# Designing a minibinder against a TusA family sulfurtransferase

A lone tryptophan marks this site on the target, a sulfurtransferase TusA family protein from Halobacteroidaceae. It sits on a strand beside a helix, in a hydrophobic patch bordered by mostly acidic side chains.

Target sequence: MKEIRLDLVGEICPIPLLKVRERLSKLKKGQRLIILTDQTVAIRNIMDLLEEKGYDFEVEEPKLGIWQIDAVKG

Starting binder, 93 residues: SMKRALRYAKVYFAEIREEVEAEDLSEEERKEKIKELTSKYFAGEPDYKALSSKSKKAINKYLADFFIEKGFAELTDEKIKEILEMMRKARNQ

Here is the predicted structure of the unmutated complex.
Amino acid sequence: MKEIRLDLVGEICPIPLLKVRERLSKLKKGQRLIILTDQTVAIRNIMDLLEEKGYDFEVEEPKLGIWQIDAVKG
Amino acid sequence: SMKRALRYAKVYFAEIREEVEAEDLSEEERKEKIKELTSKYFAGEPDYKALSSKSKKAINKYLADFFIEKGFAELTDEKIKEILEMMRKARNQ
Repeated sequence: MKEIRLDLVGEICPIPLLKVRERLSKLKKGQRLIILTDQTVAIRNIMDLLEEKGYDFEVEEPKLGIWQIDAVKG
Repeated sequence: SMKRALRYAKVYFAEIREEVEAEDLSEEERKEKIKELTSKYFAGEPDYKALSSKSKKAINKYLADFFIEKGFAELTDEKIKEILEMMRKARNQ
């Protein structure tokens, strides 16, 4: 309901970070953004962005090579 | 905080895994690569940065030995927390 999914699997740098930055600018308070990517370097960059912007988030690797970030706008 | 340190460490170890597995390395080459990459990825982390050169070498060796003997699959969140606590204790000595 308040969950938005952004599937970036198969997308290569710098596209994942650009798409996350764009989607965060549209995220409303209380909404969850679920980000999927198969680019481990992208996860580090996305975590840096989320920390810079003050988001609360969790990071997991549900399958080998597939990363998931669950972020919430506070 | 430990929560932040854990998040980044999980990703750093995954990057190390991917770089080590991308090449056909001997066991000895794999150990040296893991030591090099640990220093590279943890360089900016406060608890690692604050370590003496001797302590950094000890931590790097511990990690390389662990990955060769147990594999990256045995690197659980609990194990990562243990490693991070080891760094904190070493910097305070």

All structures and outcomes here are unverified predictions from a structural model.

The binder docks through its first helix, with Val11 against the target's Ile43, Arg44, Met47 and Trp67. Each variant is compared with the parent sequence, meaning the best design so far.

## p.Glu18Ala

The predicted effect of p.Glu18Ala on binding is detrimental. Glu18, in helix 1, hydrogen-bonds to target Thr40, which alanine's methyl group cannot do. The variant has no reliable docked structure, so that explanation is an inference. Glu18 stays.

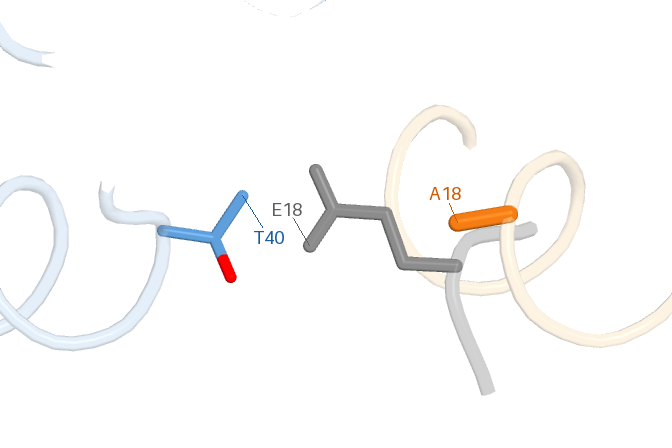
p.Glu18Ala near target Thr40, with the old side chain gray, the new one orange and target residues blue. Here and below, any dashes link polar atoms that lie close in one sampled model; the description keeps to bonds found in a majority of the models.

## p.Ala43Ser

The binder with p.Ala43Ser should bind about as avidly as the parent sequence. Neither side chain at this helix 2 position holds a target contact, although binder Val11 loses touch with target Ile43. The change is dropped.

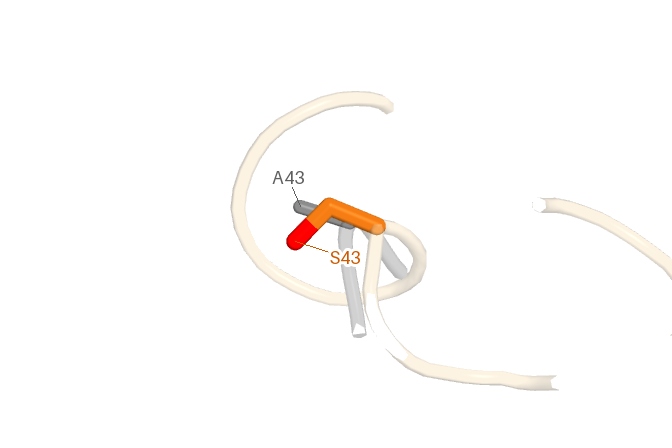
p.Ala43Ser, with no target residue close enough to draw.

## p.Arg7Ile, p.Val11Leu and p.Arg17Leu

The binder with p.Arg7Ile, p.Val11Leu and p.Arg17Leu is predicted to underperform the parent sequence badly. Arg7 and Arg17 form salt bridges to target Asp56 and Glu61, respectively, which aliphatic replacements cannot keep, while leucine reshapes the central contact. The model cannot place this variant reliably, and no single change can be blamed. All are discarded.

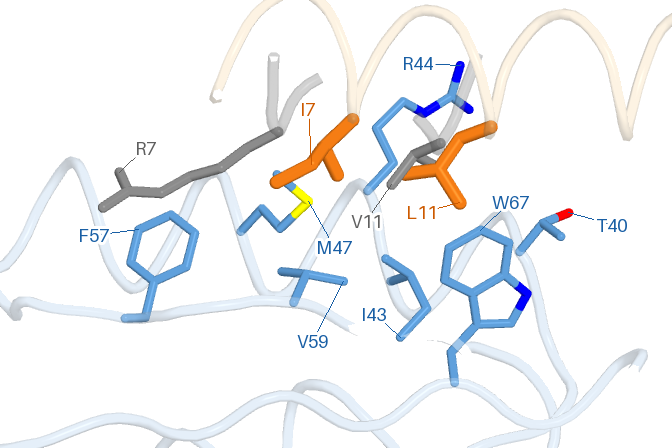
p.Val11Leu and p.Arg7Ile with target Ile43, Arg44, Met47, Phe57, Val59 and Trp67.

## p.Arg17Lys

Next is p.Arg17Lys, and the predicted call is reduced binding. Arg17 pairs with target Glu61 and rests against Leu64, both in a loop. Lysine keeps the charge, yet its docking is uncertain, suggesting that arginine's reach or flat guanidinium group matters. Arg17 stays.

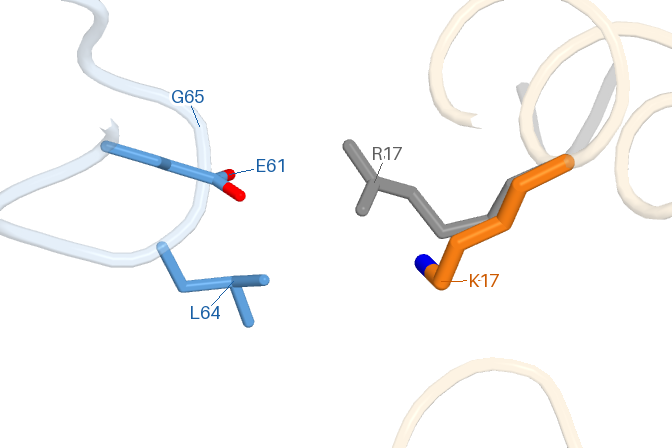
p.Arg17Lys near target Glu61, Leu64 and Gly65.

## p.Arg17Gln

The p.Arg17Gln variant is expected to be less able to bind. Glutamine can hydrogen-bond, but is probably too short and, being neutral, a poor partner for target Glu61. No dependable complex emerges, and the parent sequence stands.

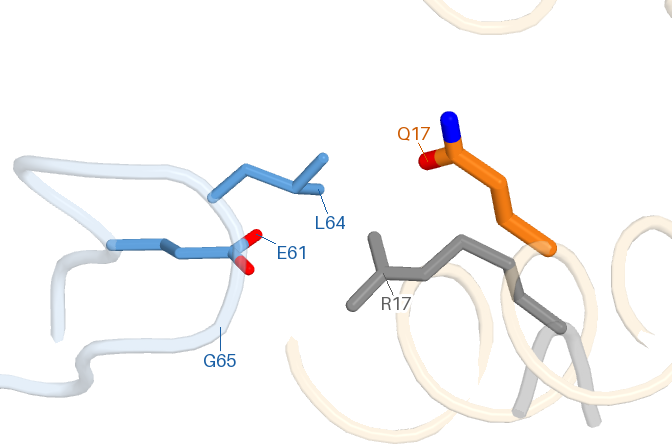
p.Arg17Gln beside target Glu61, Leu64 and Gly65.

## p.Arg4Tyr, p.Arg17Val and p.Glu18Gln

Put simply, p.Arg4Tyr, p.Arg17Val and p.Glu18Gln together make the modelled binder stick less tightly. They remove the charges that pair with target Glu51 and Glu61 and alter the hydrogen-bond partner of Thr40. With docking unresolved, losing Arg17 is a plausible but unisolated cause. None is kept.

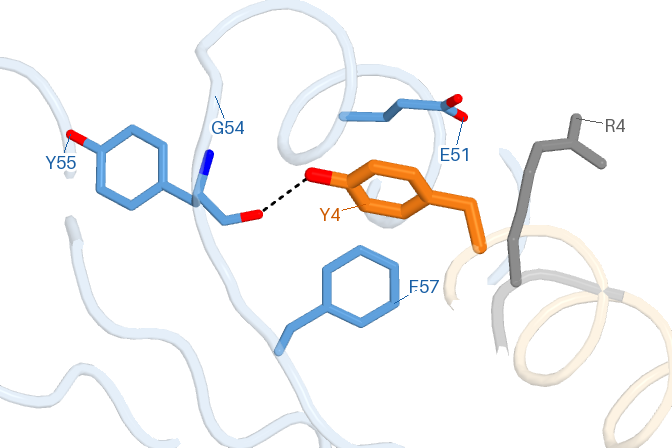
p.Arg4Tyr with target Glu51, Gly54, Tyr55 and Phe57.

## p.Glu15Met

The computed effect of p.Glu15Met on binding is favorable. Glu15 touches target Thr40 and forms a salt bridge with Arg44. Methionine gives up the bridge and lies against both residues, while binder Tyr12 loses its Arg44 contact. A flexible nonpolar chain may cover their carbon atoms at less cost than a carboxylate that must shed water. Met15 joins the parent sequence.

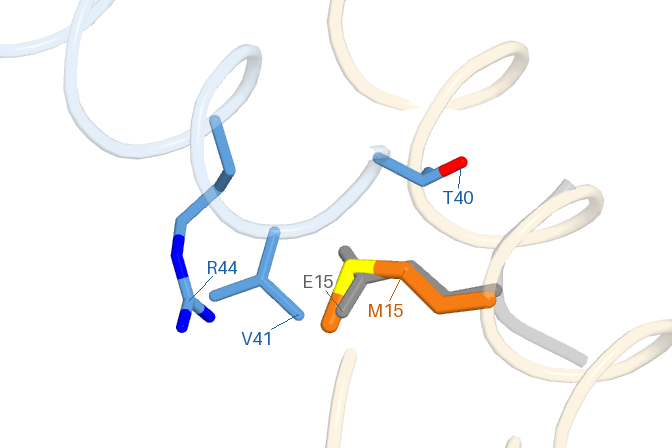
p.Glu15Met with target Thr40, Val41 and Arg44.

## p.Tyr8Phe

The binder with p.Tyr8Phe should bind less avidly than the parent sequence. Tyr8 lies across the target helix at Met47, Asp48 and Glu51, hydrogen-bonding to the side chain and backbone of Asp48. Phenylalanine lacks only the hydroxyl and yields no trustworthy pose, so those bonds probably matter. Tyr8 stays.

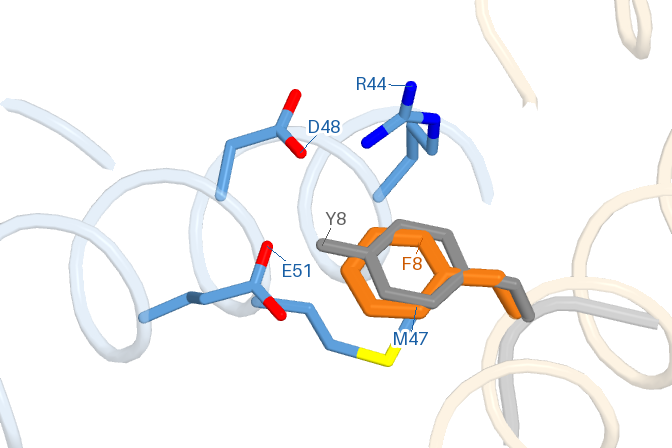
p.Tyr8Phe with target Arg44, Met47, Asp48 and Glu51.

## p.Val11Trp

The binder with p.Val11Trp is predicted to outbind the parent sequence by a wide margin. Valine touches target Arg44, Met47 and Trp67. Tryptophan gives up Trp67 but adds Thr40 and Ile43, plus a hydrogen bond to the Thr40 backbone. The indole probably fills the space better while its NH anchors it. Elsewhere, binder Lys3 and Arg7 gain salt bridges to target Asp56, and Tyr8 meets target Arg44. Trp11 is carried forward.

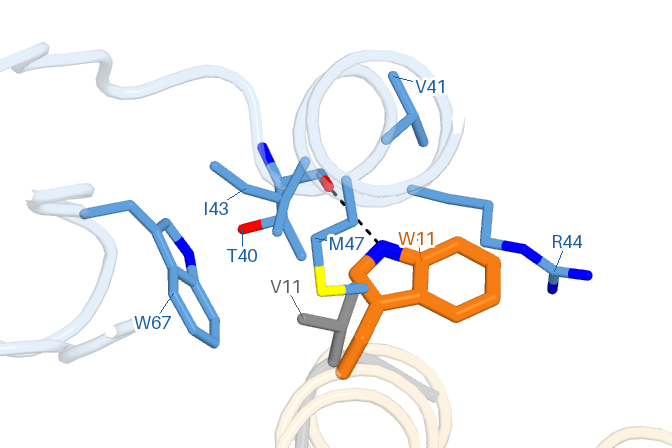
p.Val11Trp among target Thr40, Ile43, Arg44, Met47 and Trp67.

## p.Trp11Val, p.Met15Glu and p.Gly71Asp

For p.Trp11Val, p.Met15Glu and p.Gly71Asp together, the predicted call is sharply reduced binding. The salt bridge from position 15 to target Arg44 returns, but the indole's bond to Thr40 and methionine's contact with Val41 disappear. Binder position 71, in a loop, has no stable contact either way. The two reversions likely explain the loss, and the variant is discarded.

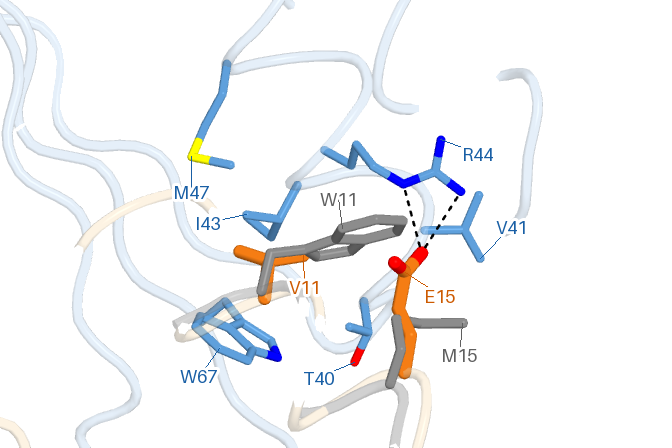
p.Trp11Val and p.Met15Glu with target Thr40, Val41, Ile43, Arg44, Met47 and Trp67.

## p.Arg17Thr

The p.Arg17Thr variant is expected to be far less able to bind. Short, neutral threonine is unlikely to replace arginine's contacts with target Glu61 and Leu64, and docking becomes uncertain even with Trp11 present. Arg17 is retained.

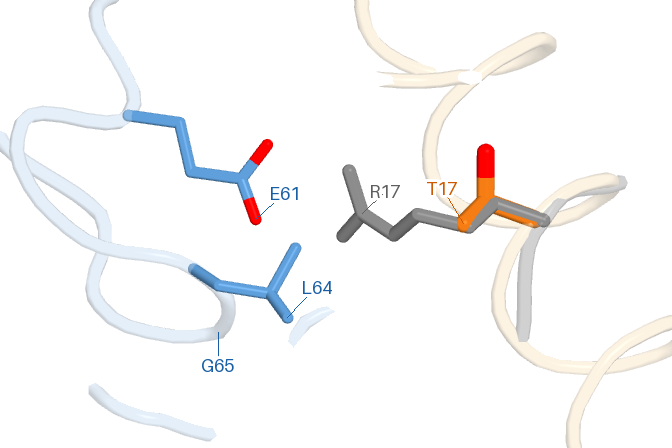
p.Arg17Thr laid onto the parent sequence's pose, near target Glu61, Leu64 and Gly65.

## p.Arg4His, p.Arg7Trp and p.Glu18Asp

In short, p.Arg4His, p.Arg7Trp and p.Glu18Asp make the modelled binder stick more tightly. His4 loses the salt bridge to target Glu51 but still touches it and adds Phe57. Trp7 gives up bridges to Glu51 and Asp56, keeps the hydrogen bond to the Phe57 backbone, and spreads across Phe57, Glu58 and Val59. The shorter Asp18 only grazes Thr40.

Binder Trp11 and Met15 also stop leaning on target Thr40, and binder Lys10 loses its hydrogen bond to the Val59 backbone. Ring contacts along the target strand may outweigh these losses, though no change is tested alone. All three enter the parent sequence.

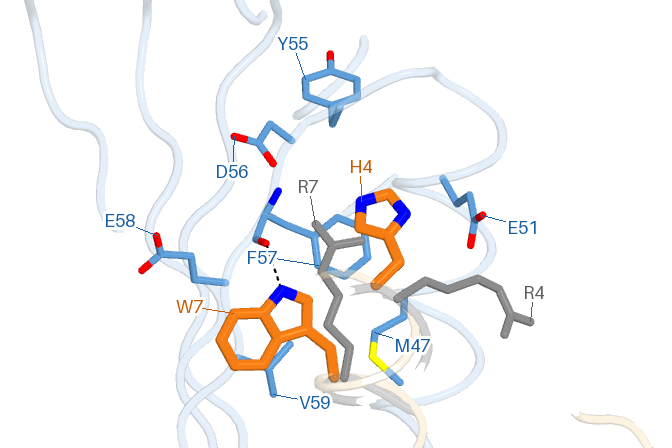
p.Arg7Trp and p.Arg4His with target Glu51, Asp56, Phe57, Glu58 and Val59.

## p.His4Tyr, p.Tyr8Arg and p.Met15Leu

The predicted effect of p.His4Tyr, p.Tyr8Arg and p.Met15Leu is detrimental. Tyr4 adds a hydrogen bond to the target's Tyr55 backbone. Arg8 pairs with target Glu51, but loses the Met47 and Asp48 contacts and puts positive charge beside Arg44. Leu15 loses Val41 and hardly reaches Thr40. Losing Tyr8 is a reasonable suspect, but the contributions cannot be separated. None is kept.

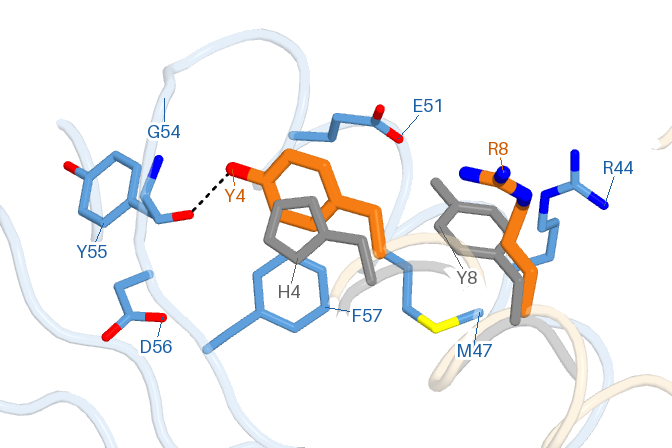
p.Tyr8Arg and p.His4Tyr with target Arg44, Met47, Glu51, Tyr55 and Phe57.

## p.Tyr12Glu

The binder with p.Tyr12Glu should bind about as avidly as the parent sequence. Tyr12 only brushes target Arg44, whereas glutamate forms a salt bridge with it, as does binder Glu45 in this variant. Competition from water may explain why these pairs add so little. Tyr12 stays.

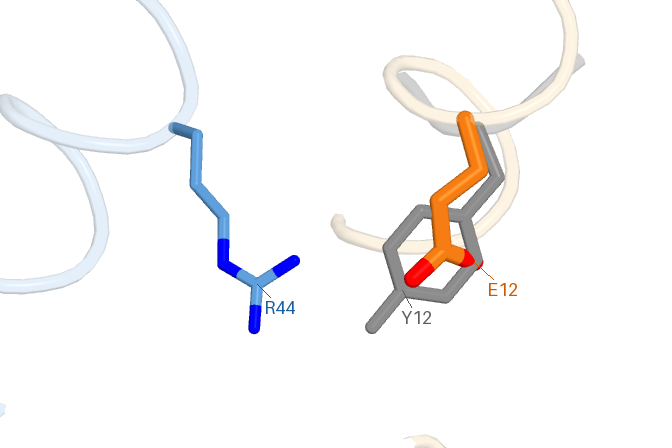
p.Tyr12Glu beside target Arg44.

## p.Glu29Asp

The binder with p.Glu29Asp roughly matches the parent sequence in predicted binding. The change shortens an acidic side chain in helix 2, and neither version engages the target steadily. It is not adopted.

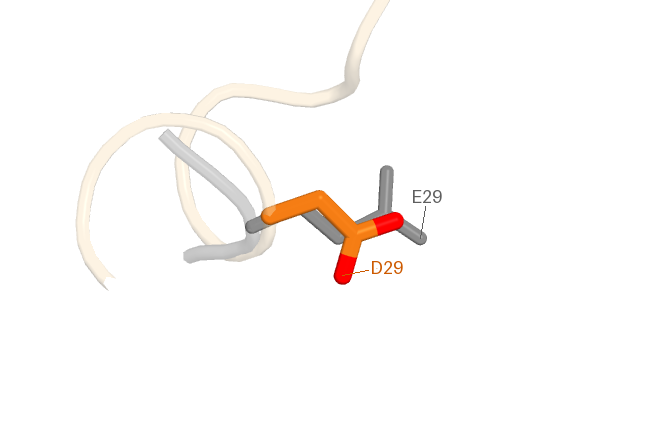
p.Glu29Asp, with no target residue within drawing range.

## p.Trp11Val

With p.Trp11Val alone, the predicted call is much weaker binding. Valine touches target Ile43, Met47 and Trp67, but loses Arg44 and the bond to the Thr40 backbone. This isolates the tryptophan's importance even with Trp7 in place, so Trp11 stays.

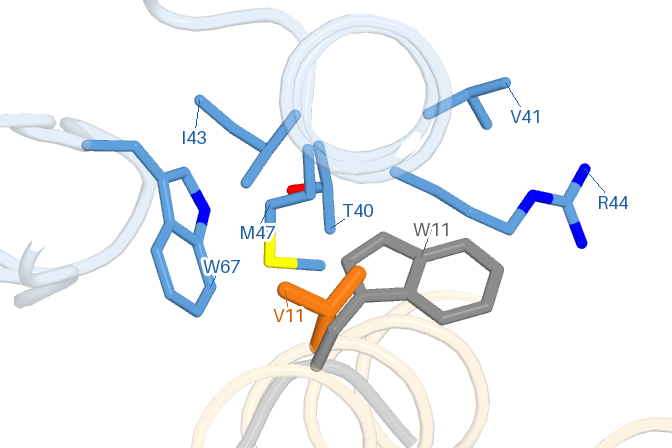
p.Trp11Val among target Thr40, Ile43, Arg44, Met47 and Trp67.

## p.Tyr12Phe

The p.Tyr12Phe variant is expected to be about as able to bind as before. Both rings merely skim target Arg44, so this hydroxyl, unlike that of binder Tyr8, seems dispensable. The parent sequence is unchanged.

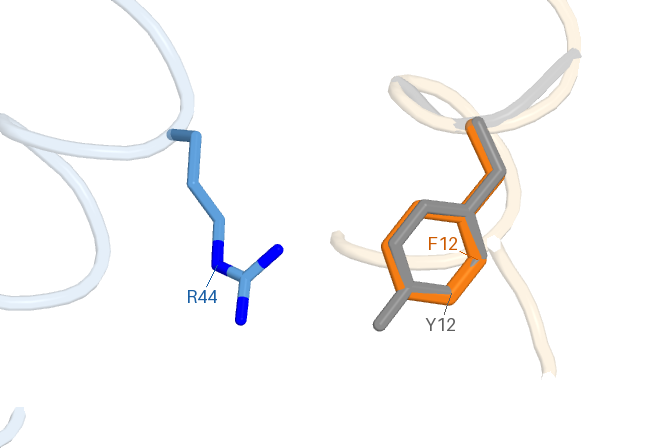
p.Tyr12Phe next to target Arg44.

## p.Lys3Met, p.Tyr8Phe and p.Tyr12His

Put simply, p.Lys3Met, p.Tyr8Phe and p.Tyr12His make the modelled binder stick far less tightly. Methionine cannot keep Lys3's salt bridges to target Asp56 and Glu58, and phenylalanine cannot keep Tyr8's hydrogen bonds to Asp48 and Glu51. Position 12 has little contact to lose. No reliable complex emerges, and although p.Tyr8Phe scores poorly alone, each change's share here is unknown. All are discarded.

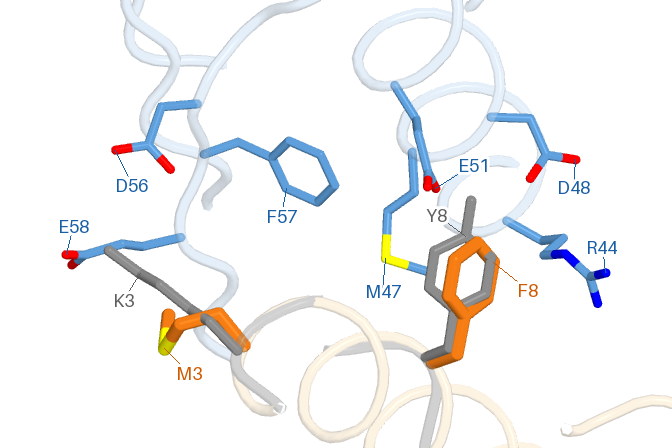
p.Tyr8Phe and p.Lys3Met laid onto the parent sequence's pose, with target Met47, Asp48, Glu51, Asp56 and Glu58.

## What this target wants from a binder

The best design carries p.Arg4His, p.Arg7Trp, p.Val11Trp, p.Glu15Met and p.Glu18Asp. Its interface is modelled confidently, and it is predicted to bind far better than the starting binder.

Final sequence: SMKHALWYAKWYFAMIRDEVEAEDLSEEERKEKIKELTSKYFAGEPDYKALSSKSKKAINKYLADFFIEKGFAELTDEKIKEILEMMRKARNQ

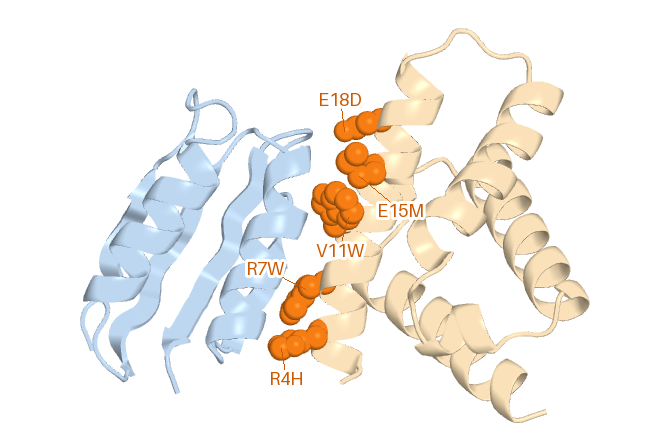
The whole final complex, with the target pale blue, the binder pale orange and side chains that differ from the start as orange spheres.

The predictions favor three anchors on binder helix 1. Trp11 covers target Ile43, Arg44 and Met47 and hydrogen-bonds to the Thr40 backbone. Tyr8 offers its hydroxyl to target Asp48 and Glu51. Arg17 reaches target Glu61 and Leu64, and every variant replacing it fares worse.

Around these, they favor methionine over glutamate at position 15, near target Val41. His4 and Trp7 along the target's Phe57 strand are supported only as a set with Asp18, and the evidence for Lys3 beside target Asp56 and Glu58 is likewise indirect. Binder positions 12, 29 and 43 tolerate the single changes tried.

The predictions argue against valine at position 11, losing the Tyr8 hydroxyl, alanine at position 18, and even lysine at position 17. Extra salt bridges to target Arg44 bring no predicted benefit, whereas close-fitting side chains that also make a well-placed polar contact appear to suit this site best.